Side-chain changes in an antibody Fv modelled against filamentous hemagglutinin

The target was filamentous hemagglutinin from Pasteurellaceae, possibly a single domain of it: MSTGAENIALYPKLKEQLAIENLHNVVTKNPVLEHAAFGKGNLTINGIFSRQEVDRLAQEWVGNGAIRNSDGGLTSADGTRRYRPAKNKSNSPYAITGVQANFERITQTYDKNKGKYIEKSESNLHFNVKE

The starting Fv, numbered sequentially along each chain, was: VH: EVQLQESGPSLVKPSQTLSLTCSVTGDGSRYEQFSWIRKFPGNKLEYMGYIDYNGGTLYHPSLKSRISITRDTSKNQYYLQLNSVTTEDTATYYCASSFLRVWGAGTTVTVSS VL: DIVLTQSPATLSVTPGDSVSLSCRASQSVDNNLHWYQQKSHESPRLLIKYAKFRDSGIPSRFSGSGSGTDFTLSINSVETEDFGMYFCQQSDSLPYTFGGGTKLEIK

Predicted complex (target, then binder):
């Protein structure tokens, strides 16, 4: 029985094409997510957002069929977009309001040393959230 | 799709303030960032700065003392103000959105006495 | 400021030729390099974003490659509508900067 990671390995070209199309669709409606979709590394969006604004963006980011993660976040159906919810981050140097949410683009990379696919966060867009 | 149109004077005297308007129409996204870019004679492009959804601004350091980017969200208009202009500010001015994917037609401003 | 140096300044070709345009950054910009086309009397048009991603509606004959400091825009089989100016632009650090452009003209 294949796991999600093993299924990704079986259909890599189709999955990549669909993932890119999804990223274009998300950014067309939400340009503020451009770095998450196509950039690399960490970026903090200028300004402070309400939880309602961030929750709406999270739904747009992950799209229909998203999987709820154990941390209360979301992962898109194709596994390429992840949202980590706003948490109180009292000892985070990047959380200006003490509360920050994350929008990530994820790829799967085969790790020969571990003999399995591992996650790599390609981009990580930070939003400062006011409770 | 968003459409952008710049408007303002085509001629401004040195030491005056250049004021331009970017009028936005069409189906726009909620969290847009609007930028001003200018193209000098000789095809040199300069990114001037932006205003984001929350009204936060970011300016080119060489312009920081003279530039102001503001907005009126009720009119869906974005404004560029450049103080104390010189002939070196003669350029075609563009507004753009969506990380410089959508551009206005541009407006040419000549600074001349 | 990050200086983007484009070469050649002018590239004269016949429709059907395949060409490559170069953009070099004075320091690494990772993948934060974008390509624009500007024809006479038009505003710039985004072609390639983040080094390699075609914007929506851009023909597949345009492709981008590179990372760090060296970037290439390739046009496979130039069409008559492709003649004009091409600019690279970096969004890695402020101030954002543009290259000086490459003019693609008919031979």

All structures were predicted, and each effect was computed by comparing the modelled interfaces rather than measured.

The first mutation, heavy S98→M in CDR-H3, was predicted to be beneficial. The serine had rested against target P31, whereas methionine reached V32 in the same loop. Heavy F99 lost its contact with P31, and heavy Y31 its contact with target R56, but a longer, nonpolar side chain against valine apparently outweighed these losses. This mutant became the parent.

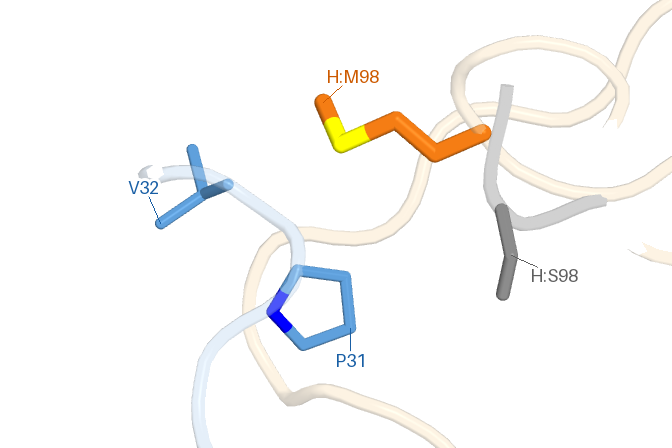
Heavy S98→M near target P31 and V32, with the old binder laid onto the new pose, the old side chain gray, the new one orange and target residues blue. Each close-up shows one of several predicted models, with close polar atoms joined by dashes; a bond that most other predictions lack is treated as absent in the text.

Heavy F99→Y/light K49→N was predicted to be strongly deleterious. In the parent, F99 of CDR-H3 lay against target E34, while the framework residue K49 formed a salt bridge with that glutamate and leaned on target F38. The mutant had no reliable pose. Asparagine could not have preserved the charge pair, but the added hydroxyl at heavy 99 may also have mattered. The parent was kept.

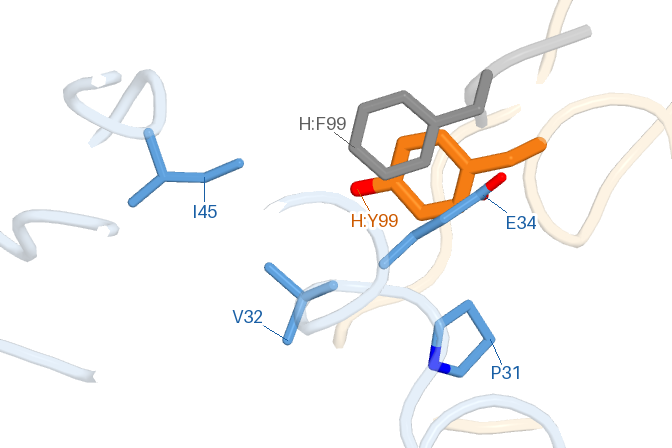
Heavy F99→Y with target P31, V32, E34 and I45.

Heavy N54→S, in CDR-H2, was predicted to be neutral. Asparagine had hydrogen-bonded to the backbone of target I48, and the shorter serine only grazed G47. That bond therefore seemed to contribute little, and the mutation was not carried forward.

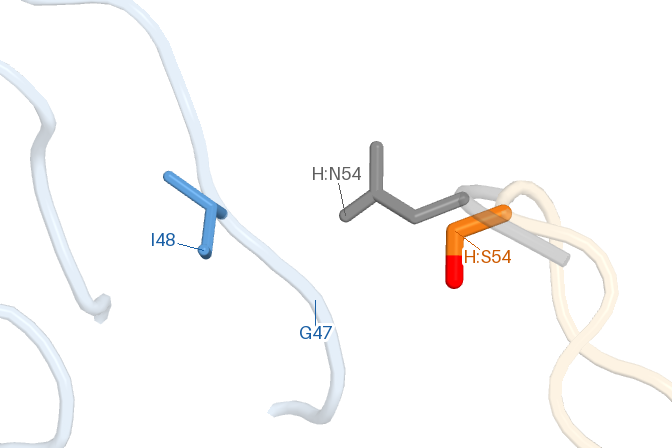
Heavy N54→S beside target G47 and I48.

The heavy E32→Y mutant, altered in CDR-H1, was predicted to bind more tightly. Glutamate had made no lasting contact with the target. Tyrosine packed against target V32, F49 and E53 and hydrogen-bonded to E53 and R56, a plausible fit for a ring with a polar tip on a nonpolar patch bordered by charges. Heavy Y31 gave up V32 and F49, and heavy S29 left target P31, while heavy R30 engaged target K29 and heavy M98 reached target I45. The mutant became the new parent.

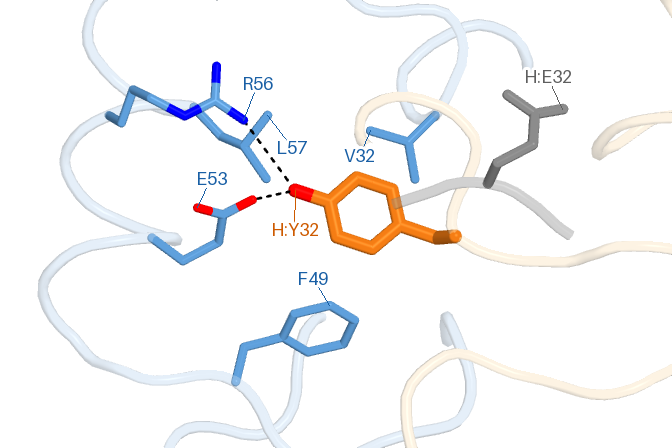
Heavy E32→Y among target V32, F49, E53, R56 and L57.

At the same position, heavy Y32→R was expected to hurt badly. Arginine still lay against target V32 and F49 and formed a salt bridge with E53, but the hydrogen bond to R56 disappeared. Heavy N54, F99 and R101 also lost contact with target G47, L43 and E34, respectively. A flexible cation probably filled the patch less well than a ring and may have been repelled by R56. Tyrosine stayed.

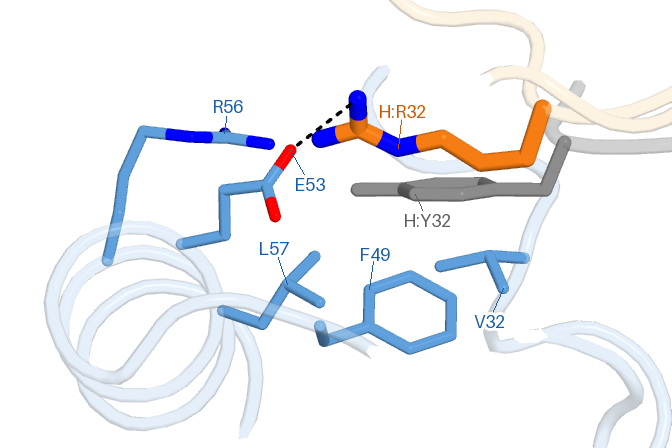
Heavy Y32→R among target V32, F49, E53, R56 and L57.

No appreciable change was predicted for light S56→Q in CDR-L2. Serine had scarcely reached target H24 and T28, whereas the longer glutamine packed against H24 and hydrogen-bonded to T28. Elsewhere, heavy Y50 gained contact with target N46, and heavy Y32 lost its bond to target R56. The gains and the loss may have cancelled, and the parent was retained.

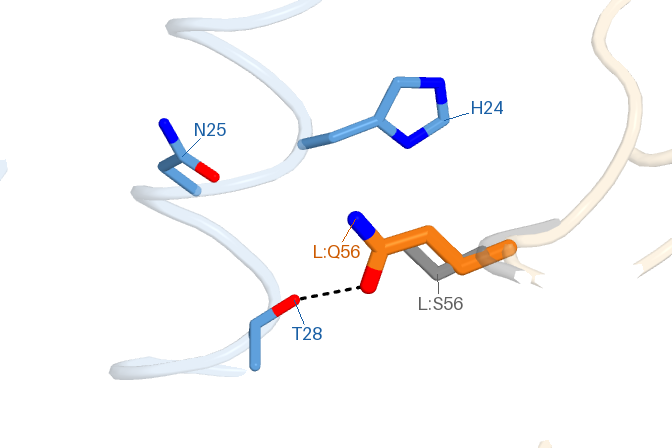
Light S56→Q near target H24, N25 and T28.

Heavy F99→K was predicted to be severely deleterious. The phenylalanine had been nestled among target V32, E34, H35 and L43, and with lysine the complex could not be modelled with confidence. Although E34 offered an opposite charge, the site apparently needed a broad nonpolar face that lysine could not supply. The mutation was discarded.

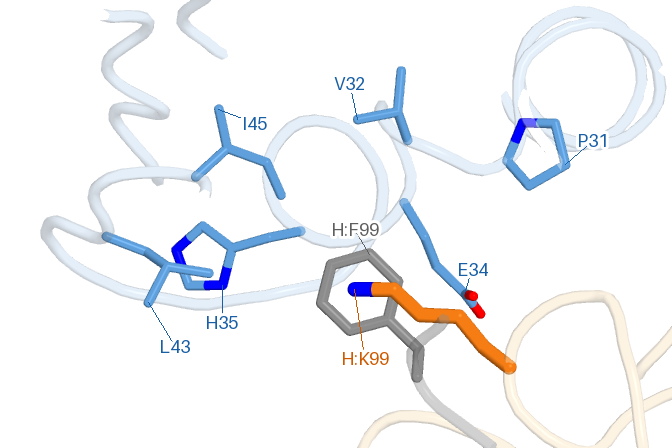
Heavy F99→K with target P31, V32, E34, H35, L43 and I45.

With light F53→L in CDR-L2, the Fv was predicted to bind more weakly. Phenylalanine had touched both target I20 and F38, but leucine reached only F38. The salt bridge from light K49 to target E34 was also lost, as was the contact of heavy N54 with target G47, although heavy R30 gained a bond to the backbone of target T28. Being hydrophobic was apparently not enough here without the ring's reach and flat face. The parent stood.

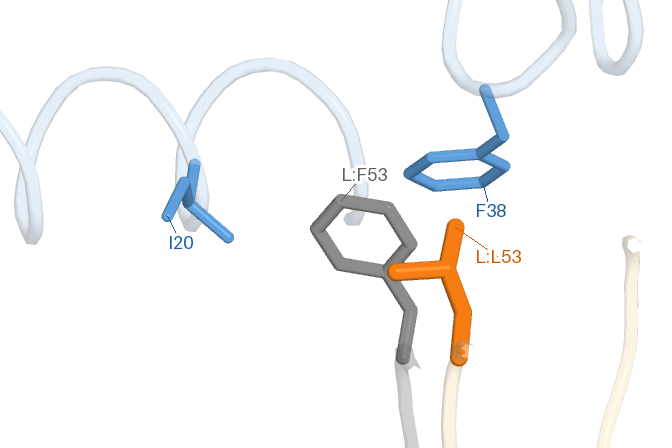
Light F53→L beside target I20 and F38.

A large deleterious effect was predicted for heavy Y31→F/F99→W. In CDR-H1, Y31 had packed against target P31, which phenylalanine barely met. Tryptophan hydrogen-bonded to the P31 backbone and retained E34, but lost target V32, H35 and L43. Heavy Y32 and M98 lost contacts as well. The larger ring may have fitted poorly, though its effect could not be separated from that of the missing hydroxyl at heavy 31. Neither mutation was kept.

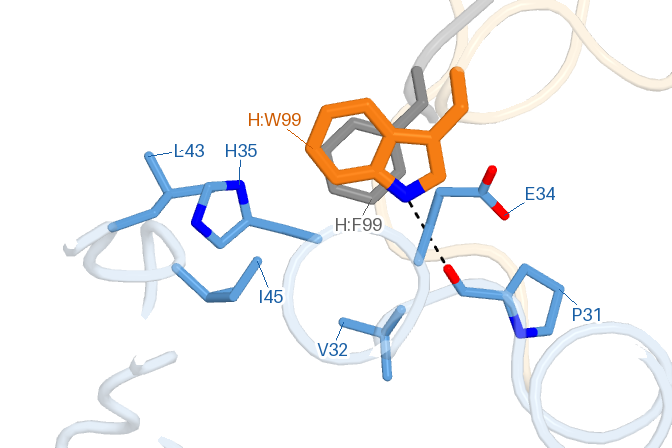
Heavy F99→W with target P31, V32, E34, H35, L43 and I45.

Light D30→M/Y50→W was expected to hurt considerably. D30 in CDR-L1 had only brushed target K40, while Y50 in CDR-L2 had lain across target E34, F38 and G39. No dependable pose emerged for the mutant. Crowding by tryptophan and removal of a negative charge near K40 were both possible causes, and the parent was left as it was.

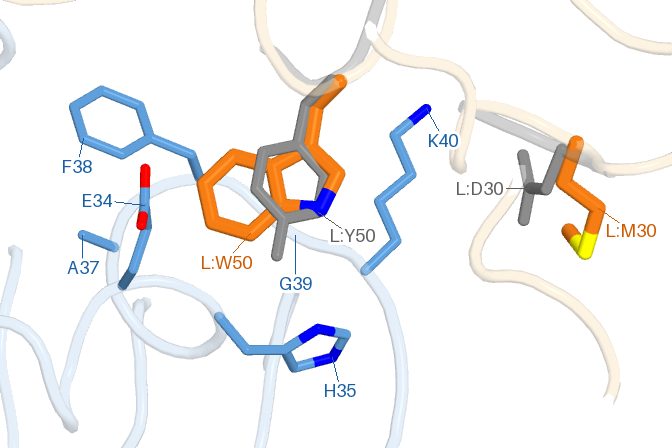
Light D30→M/Y50→W laid onto the parent's pose, with target E34, H35, A37, F38, G39 and K40.

The heavy Y32→F/F99→Y mutant was predicted to bind much more weakly. Without its hydroxyl, heavy 32 kept target V32 and F49 but no longer engaged E53 or R56. With a hydroxyl added, heavy 99 kept V32 and E34 but lost H35 and L43. Heavy N54, M98 and R101 also shed contacts. The pattern suggested that a polar tip suited the first site and not the second, although either mutation could have caused most of the decline. Both were dropped.

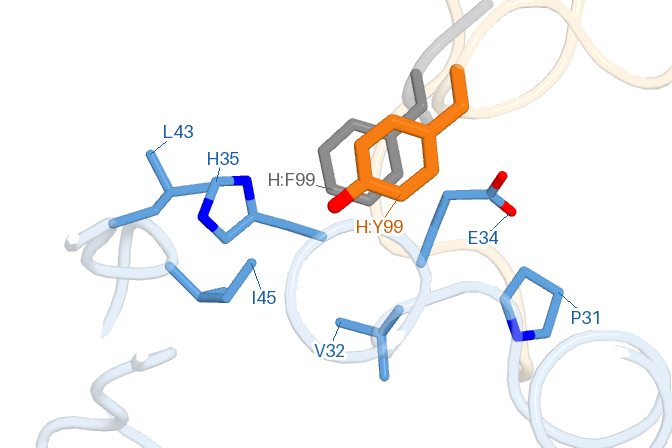
Heavy F99→Y with target P31, V32, E34, H35, L43 and I45.

Heavy Q33→E/Y53→H was expected to help. In CDR-H1, glutamine had made no steady contact, whereas glutamate accepted a hydrogen bond from target N46. In CDR-H2, histidine retained the tyrosine's packing on target F49, added G47 and hydrogen-bonded to the I48 backbone. Heavy Y50 also settled against N46, while heavy R30 stopped packing on target K29. Both new side chains seemed suited to the polar groups of this loop, but their separate contributions were unknown. They were carried forward together.

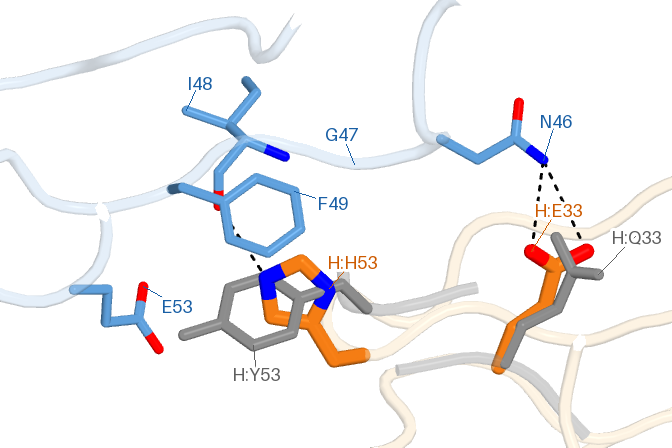
Heavy Q33→E/Y53→H with target N46, G47, I48, F49 and E53.

Light N31→T, in CDR-L1, was predicted to have a neutral effect. Asparagine had hydrogen-bonded to the backbone of target F38 and K40 and packed against G39 and K40. Threonine made only glancing contact with K40, but light D30 now packed against that lysine, perhaps in compensation. The parent remained unchanged.

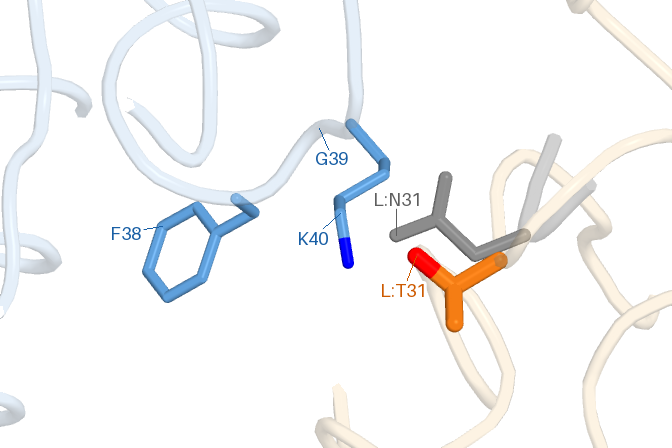
Light N31→T beside target F38, G39 and K40.

For light N31→G, the predicted effect was strongly deleterious. Glycine gave up the same contacts as threonine, so their loss alone did not explain the result. This time light D30 gained nothing, and the heavy-chain contacts shifted: Y50 and H53 lost their bonds to target N46 and I48, while H53 bonded to target E53 instead. Removing the side chain may have loosened CDR-L1 and disturbed the pose. Asparagine was retained.

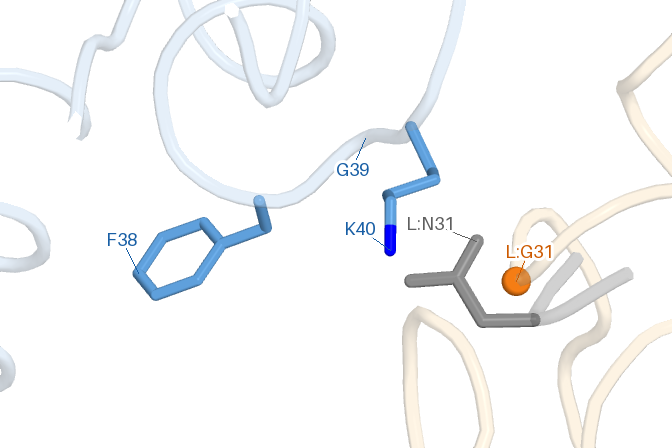
Light N31→G beside target F38, G39 and K40.

The best design thus carried heavy E32→Y/Q33→E/Y53→H/S98→M with the original light chain. Its interface was modelled with confidence, and it was predicted to bind much more tightly than the starting Fv.

Its sequence was: VH: EVQLQESGPSLVKPSQTLSLTCSVTGDGSRYYEFSWIRKFPGNKLEYMGYIDHNGGTLYHPSLKSRISITRDTSKNQYYLQLNSVTTEDTATYYCASMFLRVWGAGTTVTVSS VL: DIVLTQSPATLSVTPGDSVSLSCRASQSVDNNLHWYQQKSHESPRLLIKYAKFRDSGIPSRFSGSGSGTDFTLSINSVETEDFGMYFCQQSDSLPYTFGGGTKLEIK

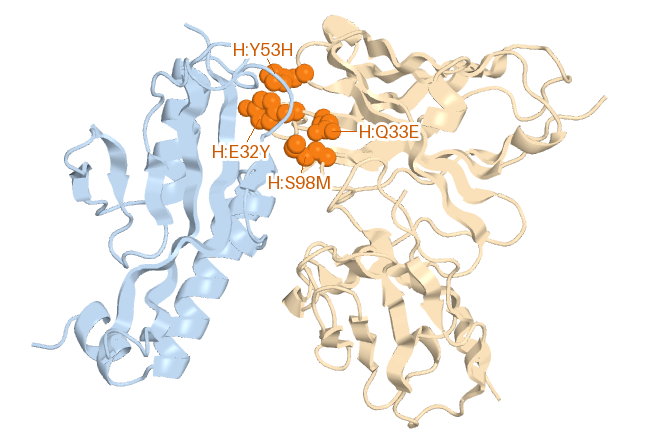
The final complex, with the target pale blue, the binder pale orange and side chains that differ from the start shown as orange spheres.

Overall, the predictions favored nonpolar packing around target V32, supplied by methionine at heavy 98, phenylalanine at heavy 99 and tyrosine at heavy 32, which also covered target F49 and bonded to R56. Along the target loop from N46 to F49, they favored heavy E33 and H53 as a pair. Around target E34 and F38, the preferred design kept the positive charges of heavy R101 and light K49 and the rings of light Y50 and F53, although only F53 was tested alone. Light 31 accepted asparagine or threonine, and the alternatives tried at heavy 54 and light 56 made little difference.

The predictions argued against arginine at heavy 32, lysine at heavy 99, leucine at light 53 and glycine at light 31. Tyrosine or tryptophan at heavy 99, phenylalanine at heavy 31 or 32, and replacements of light D30, K49 or Y50 also fared poorly, but were seen only in double mutants. A new salt bridge or hydrogen bond appeared to be worth little when it came at the expense of a well-fitted ring.